# Fitting a helical minibinder to the strands of a porin

How can helices grip a surface of β-strands where oily side chains lie among acidic and small polar ones? A binder has to cover the nonpolar patches while leaving polar groups either a partner or access to water. Here the target is a porin family protein from Sphingomonas, possibly one domain of it, and the binder has 66 residues. All structures and outcomes below are computed predictions, untested by experiment.

Target sequence: MRNCVMAGVAGLLLATSAQAAPTGARVEGIVGWDKNKLSVAGFDLDKDGVVFGLGLGYDFGLGEAVSAGVDLEVSDSSAKLKVFDATGTASVSTGRDLYAGGRLTFAVSPKANLYVKAGYTNARITARVQTATLTDTSSGNADGIRGGAGVQFLLTDKLYLGGEYRYSNYEADYSRHQVVGTVGFRF

Starting binder: DPREELRVVLDALLPFAASFKGSPEARKAIVGIAYMYVRPYGKDEGMSDEEIRELMDEFVEAIRAQ

The predicted pose of the binder on its target:
């Protein structure tokens, strides 16, 4: 009697602790908030915008509850800092951002995954200045490292909805904090 | 001479910055925008990060002297 109950409880605990990590290809869209931060010559600046993008990924099982994956993403942002008056205008904006990296994903329930990610990112930044004597544009790329963490909620066998926080540290004392929602499809 | 070319651009921004003497936030934004203009051009022309920082420090000193 006691042995049957202990065996049943142990079996239930083992069954409830075994979760299958996601595997295979995925495609996702992202949309969220983008906070850009810049430090230069003793000044700290920030500017918020909307980030939006598309991503591709592939997950490989490492064990029952863990997968490792690769990610590619392209995104854009509405963030723009502009100053103007009757004498001129100056502006800077962040354009397309490219990301390539890896992630570790942990199945924490039948319908929920957690993950951490890290990788390389590259942002294109454009500055314009216009005064009475000058009109010019300068553009350049900034390389960076991105880390993040997120959750996926499985709506169906293939469809998921999630949230992700990520931080990117670029060259030139430029950084980004992003909170994004995700919608994805797993093949 | 990329440093002198950039100094010409920054000097052209000084009258624009002067029109915002009453707005510390606008003057800070002009410094940030100027930096994001200067750095890509300077790096493409072979300037080091230290040279770019020195040029930006000169610009900020000129703004503070207004």
């Amino acid at each position: 009697m006691r042995n049957c109950v202990m065996a049943g409880v142990a079996g239930l605990l083992l069954a409830t602790s075994a979760q299958a990590a996601p595997t295979g290809a995925r495609v996702e869209g992202i949309v969220g908030w983008d906070k850009n931060k810049l430090s230069v010559a003793g000044f700290d600046l920030d500017k918020d915008g909307v980030v939006f993008g598309l991503g591709l990924g592939y997950d490989f099982g490492l064990g029952e509850a863990v997968s490792a994956g690769v990610d590619l993403e392209v995104s854009d942002s509405s963030a723009k800092l502009k100053v103007f008056d009757a004498t001129g205008t100056a502006s800077v904006s962040t354009g397309r951002d490219l990301y390539a990296g890896g992630r570790l994903t942990f199945a924490v329930s039948p319908k929920a995954n957690l993950y951490v990610k890290a990788g390389y990112t590259n942002a294109r930044i454009t500055a314009r200045v216009q005064t009475a004597t000058l009109t010019d544009t300068s553009s350049g790329n900034a390389d960076g490292i991105r880390g993040g963490a997120g959750v996926q909620f499985l709506l169906t066998d293939k469809l998921y909805l999630g949230g992700e926080y990520r931080y990117s540290n670029y060259e030139a004392d430029y950084s980004r904090h992003q909170v994004v929602g995700t919608v994805g499809f797993r093949f | 001479d990329p440093r002198e070319e950039l100094r010409v651009v920054l000097d052209a921004l000084l009258p624009f910055a002067a029109s915002f003497k009453g707005s510390p936030e606008a003057r800070k934004a002009i410094v940030g925008i100027a930096y994001m203009y200067v750095r890509p051009y300077g790096k493409d022309e072979g300037m080091s990060d230290e040279e770019i920082r020195e040029l930006m420090d000169e610009f900020v000193e000129a703004i503070r002297a207004q």

Each variant makes one mutation in the parent, meaning the best design so far. Mutated positions always belong to the binder.

## Where helices 1 and 2 meet the strands

Q: Binder Y37 lies against target V129, D136, T137 and S138, hydrogen bonding to D136 and, through its backbone, to S138. Is the variant with Y to F at position 37 predicted to bind worse than the parent?

A: Yes, far worse, so the parent stays. The variant cannot be placed reliably on the target. Losing the hydroxyl may matter in this particular parent, but there are no dependable contacts to confirm that.

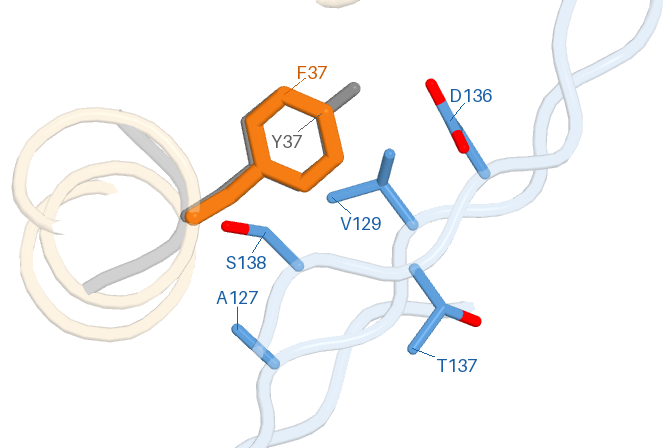
Y to F at position 37, overlaid on the parent's pose, with the old side chain gray, the new one orange, and target A127, V129, D136, T137 and S138 blue. These views use one predicted model apiece and draw its polar contacts as dashes; some don't hold up in repeat predictions, and the text doesn't count them.

Q: Binder F20, in helix 1, rests on target V83, F84 and D85. Does F to A at position 20 hurt or help predicted binding?

A: It hurts badly, and F20 stays. Alanine makes no lasting contact, probably because a methyl group cannot reach the surface the ring covers. Binder F16 and I33 pick up contacts, while F16 loses target T87 and binder Y37 loses target V129.

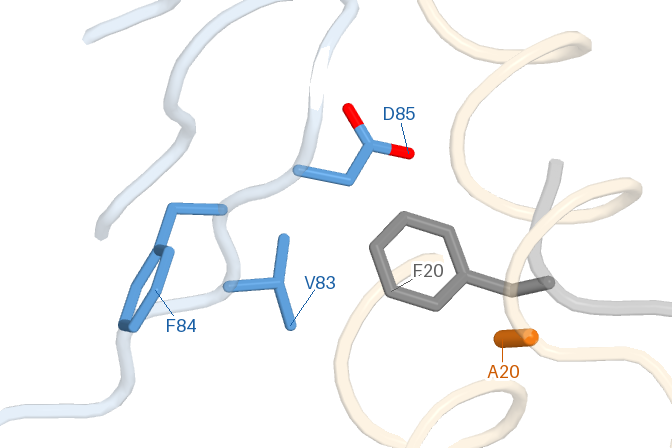
F to A at position 20, beside target V83, F84 and D85.

Q: Binder A26, in helix 2, only grazes target V83. What is the net effect of A to W at position 26?

A: A large predicted loss in binding, so alanine stays. No convincing bound arrangement emerges. A light contact need not mean spare room, and the bulky indole may simply not fit.

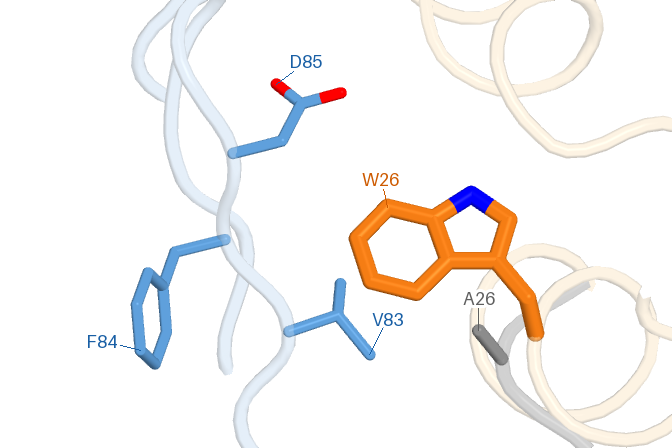
A to W at position 26, near target V83, F84 and D85.

Q: Binder G32 lightly brushes target L38, V40 and L45. Should I expect G to A at position 32 to boost binding?

A: No, expect a decline, and glycine stays. Alanine does settle against target L45, so the contacts alone do not explain the loss. Perhaps even a methyl group hinders the close approach of helix 2.

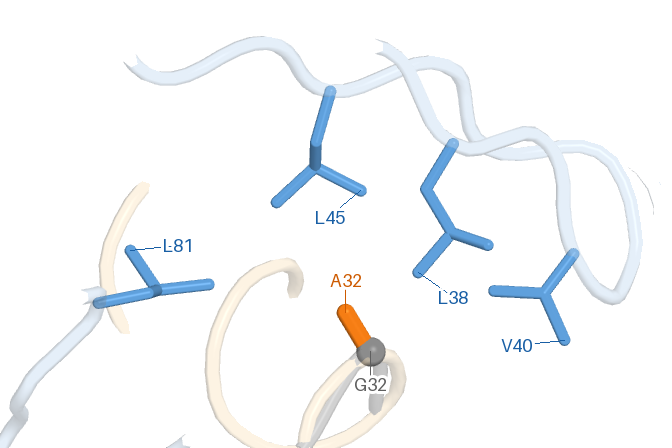
G to A at position 32, among target L38, V40, L45 and L81.

Q: Binder K28 lies along target F43 and L45 and hydrogen bonds to the backbone of target D44. Does K to F at position 28 make predicted binding worse?

A: Yes, worse, and lysine stays. Phenylalanine touches only target F43. A flexible, positively charged chain probably suits this spot beside an aspartate better than a rigid, neutral ring.

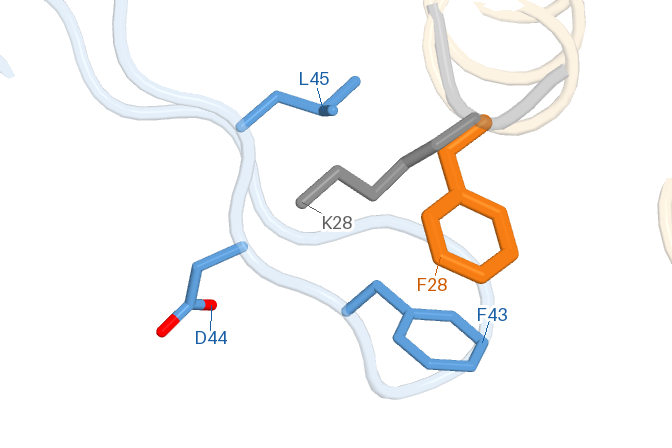
K to F at position 28, beside target F43, D44 and L45.

Q: Binder Y41, late in helix 2, has only glancing contact with target S138. Does Y to E at position 41 hurt or help?

A: It helps predicted binding, and this variant becomes the parent. Glutamate also just skims target S138. Elsewhere, binder F16 gains target T131 and binder V9 loses target L134. These contacts offer no clear explanation, though replacing a little-used ring with a water-friendly side chain may help.

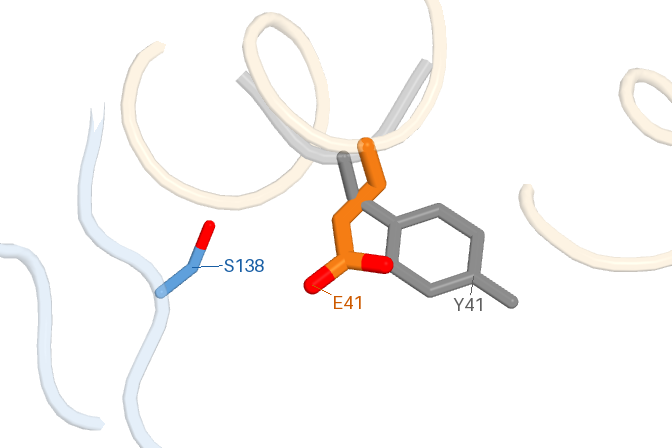
Y to E at position 41, next to target S138.

## Nonpolar patches and their polar borders

Q: In the parent carrying E41, binder F20 still covers target V83, F84 and D85. What is the net effect of F to Y at position 20?

A: A net loss in predicted binding, so F20 stays. Tyrosine hydrogen bonds to the backbone of target F84 but packs only against V83. Binder F16 and S19 gain contacts, while binder A29 loses target L81. Accommodating the hydroxyl seems to cost more in ring packing than the new bond repays.

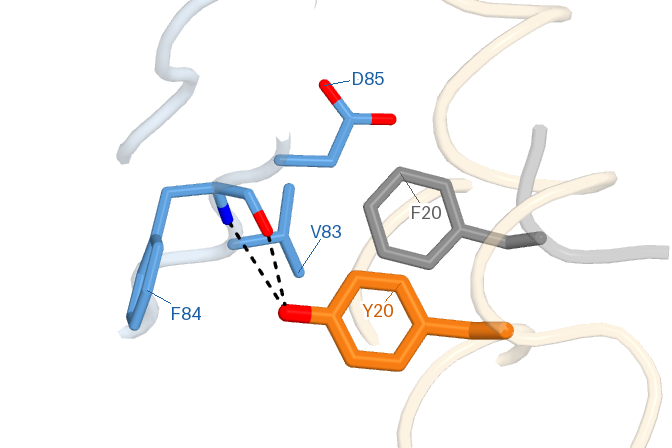
F to Y at position 20, with target V83, F84 and D85.

Q: Binder K28 now touches target F43, D44 and L45 and keeps its bond to the D44 backbone. Should I expect K to R at position 28 to boost binding?

A: No, expect little change, and the parent stays. Like phenylalanine, arginine contacts only target F43, yet it carries no clear penalty. This suggests that positive charge or flexibility matters more than lysine's particular hydrogen bond.

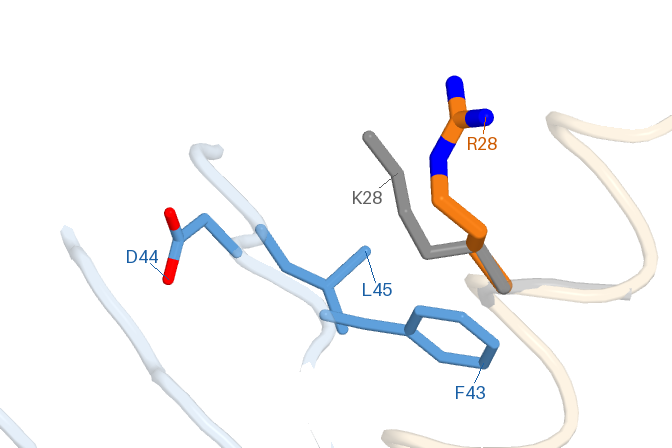
K to R at position 28, with target F43, D44 and L45.

Q: Binder M36, in helix 2, nestles against target L38, V92 and I125. Is the variant with M to Y at position 36 predicted to bind worse than the parent?

A: No, they are comparable, and methionine stays. Tyrosine keeps those contacts and hydrogen bonds to the backbone of target A172, while binder Y35 bonds to target D173. However, binder I33 loses target L81 and binder M56 loses target V40, so gains and losses may cancel.

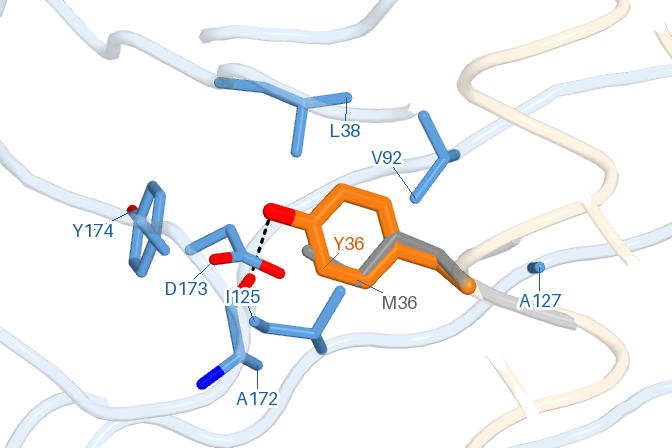
M to Y at position 36, among target L38, V92, I125, A127, A172, D173 and Y174.

Q: Binder F16, in helix 1, sits on target V83, G88, T89 and T131. Does F to L at position 16 hurt or help predicted binding?

A: Neither, so F16 stays. Leucine meets target V83, F84 and G88. Binder A12, Y37 and E41 gain contacts, while binder M56 loses target V40. A sizeable nonpolar side chain appears sufficient here, aromatic or otherwise.

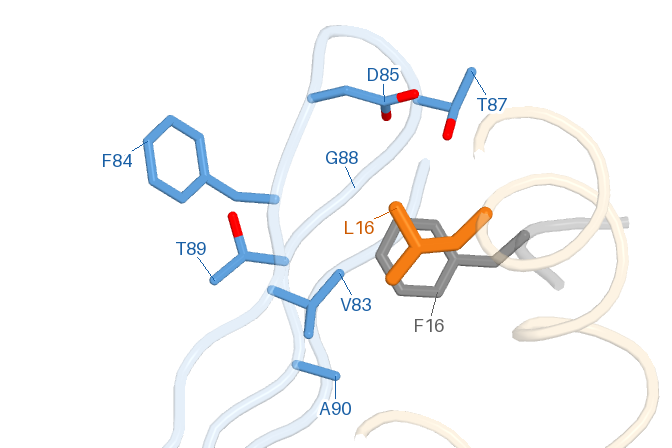
F to L at position 16, near target V83, F84, D85, T87, G88, T89 and A90.

Q: Binder S19, in helix 1, hydrogen bonds to target D85. What is the net effect of S to Y at position 19?

A: A large loss in predicted binding, and serine stays. The variant has no trustworthy placement on the target. Both residues carry a hydroxyl, but tyrosine holds it much farther out, on a ring that may crowd the interface.

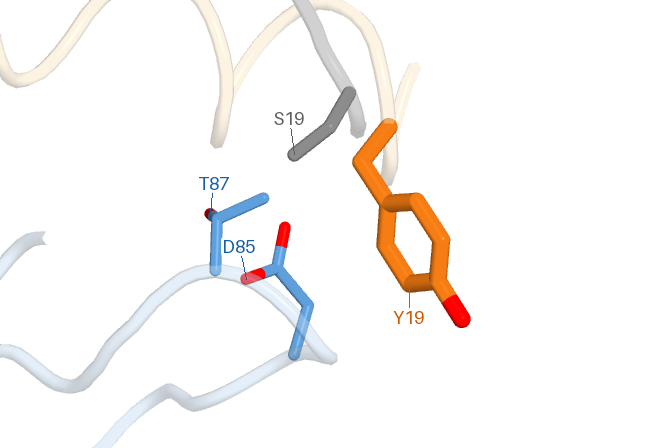
S to Y at position 19, beside target D85 and T87.

Q: Binder M36 spans target L38, V92 and I125. Should I expect M to A at position 36 to boost binding?

A: No, expect a decline, so methionine stays. Alanine reaches only target V92, although binder E41 gains a hydrogen bond to target S138. Since tyrosine is tolerated, this position probably needs enough bulk to cover the nonpolar patch.

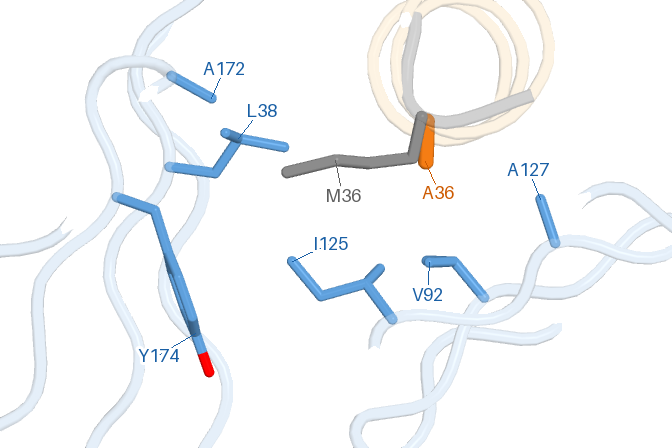
M to A at position 36, among target L38, V92, I125, A127, A172 and Y174.

## Along the target strands from A127 to S138

Q: In the E41 parent, binder Y37 touches target A127, V129, D136 and S138, with hydrogen bonds to D136 and, through its backbone, S138. Does Y to F at position 37 make predicted binding worse in this setting?

A: No, it is better, and this variant becomes the parent. Phenylalanine gives up the bond to target D136, keeps the packing and backbone bond, and adds target T137. Binder A12 also gains target L134.

The same mutation is strongly unfavorable in the starting binder, which differs only at position 41, so its effect depends on that neighbor one helical turn away. The contacts do not reveal why.

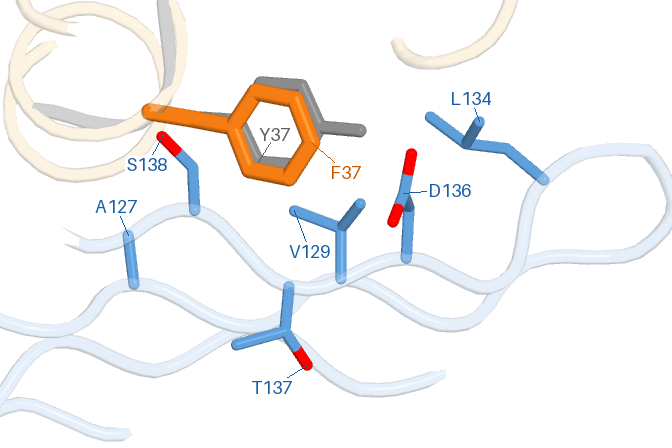
Y to F at position 37, with target A127, V129, L134, D136, T137 and S138.

Q: With F37 and E41 in place, binder F16 still contacts target V83, G88, T89 and T131. Does F to L at position 16 hurt or help here?

A: Neither: predicted binding is about the same, and F16 stays. Leucine touches target F84 and G88, and binder V9 regains target L134. Again, the position seems to accept different nonpolar shapes.

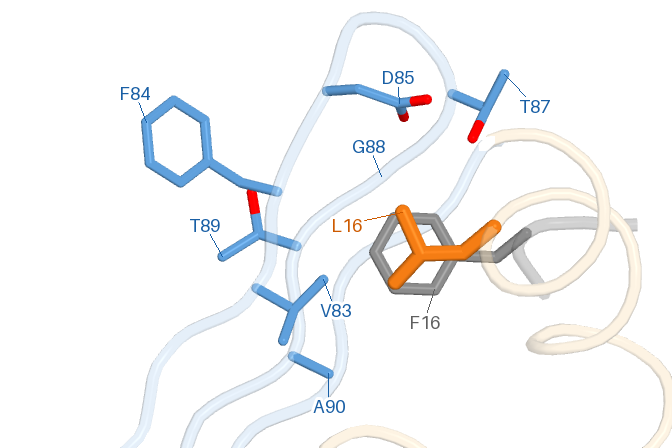
F to L at position 16, beside target V83, F84, D85, T87, G88, T89 and A90.

Q: Binder E41 lies close to target D136, which is also negatively charged. What is the net effect of E to R at position 41?

A: A net gain in predicted binding, and the mutation is kept. Arginine forms a salt bridge with target D136 and hydrogen bonds to the backbone of target T137. Binder S19 also gains a bond to target T87. Arginine likely keeps the advantage of a water-friendly residue while turning repulsion into attraction.

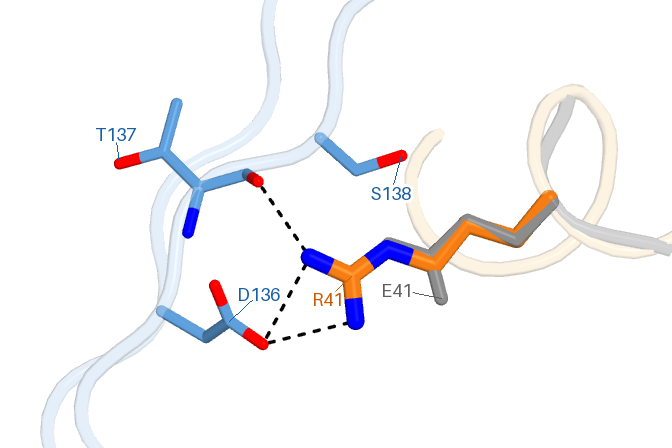
E to R at position 41, beside target D136, T137 and S138.

## The whole interface

The best design carries Y to F at position 37 and Y to R at position 41, the latter reached by way of glutamate. It is predicted to bind far better than the starting binder, and its interface is modelled with confidence.

Final binder: DPREELRVVLDALLPFAASFKGSPEARKAIVGIAYMFVRPRGKDEGMSDEEIRELMDEFVEAIRAQ

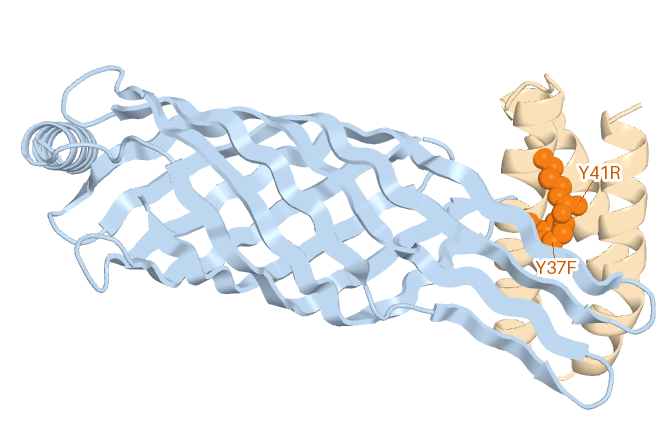
The final complex, with the target pale blue, the binder pale orange and the side chains that differ from the start as orange spheres.

## What this target wants from a binder

On binder helix 1, the predictions favor phenylalanine at 20 against target V83, F84 and D85, a small hydrogen-bonding serine at 19, and phenylalanine or leucine at 16.

On helix 2, they favor lysine or arginine at 28, glycine at 32, and methionine or tyrosine at 36 to cover target L38, V92 and I125. The best pairing tried is phenylalanine at 37 with arginine at 41 facing target D136. Binder I33 and Y35 add packing and binder R39 pairs with target E171, though no variant tests these positions.

The predictions argue against large rings at binder positions 19 and 26, phenylalanine at 28, alanine at 20, 32 or 36, and tyrosine at 20. They also disfavor phenylalanine at 37 while tyrosine remains at 41, so these neighbors are best chosen together.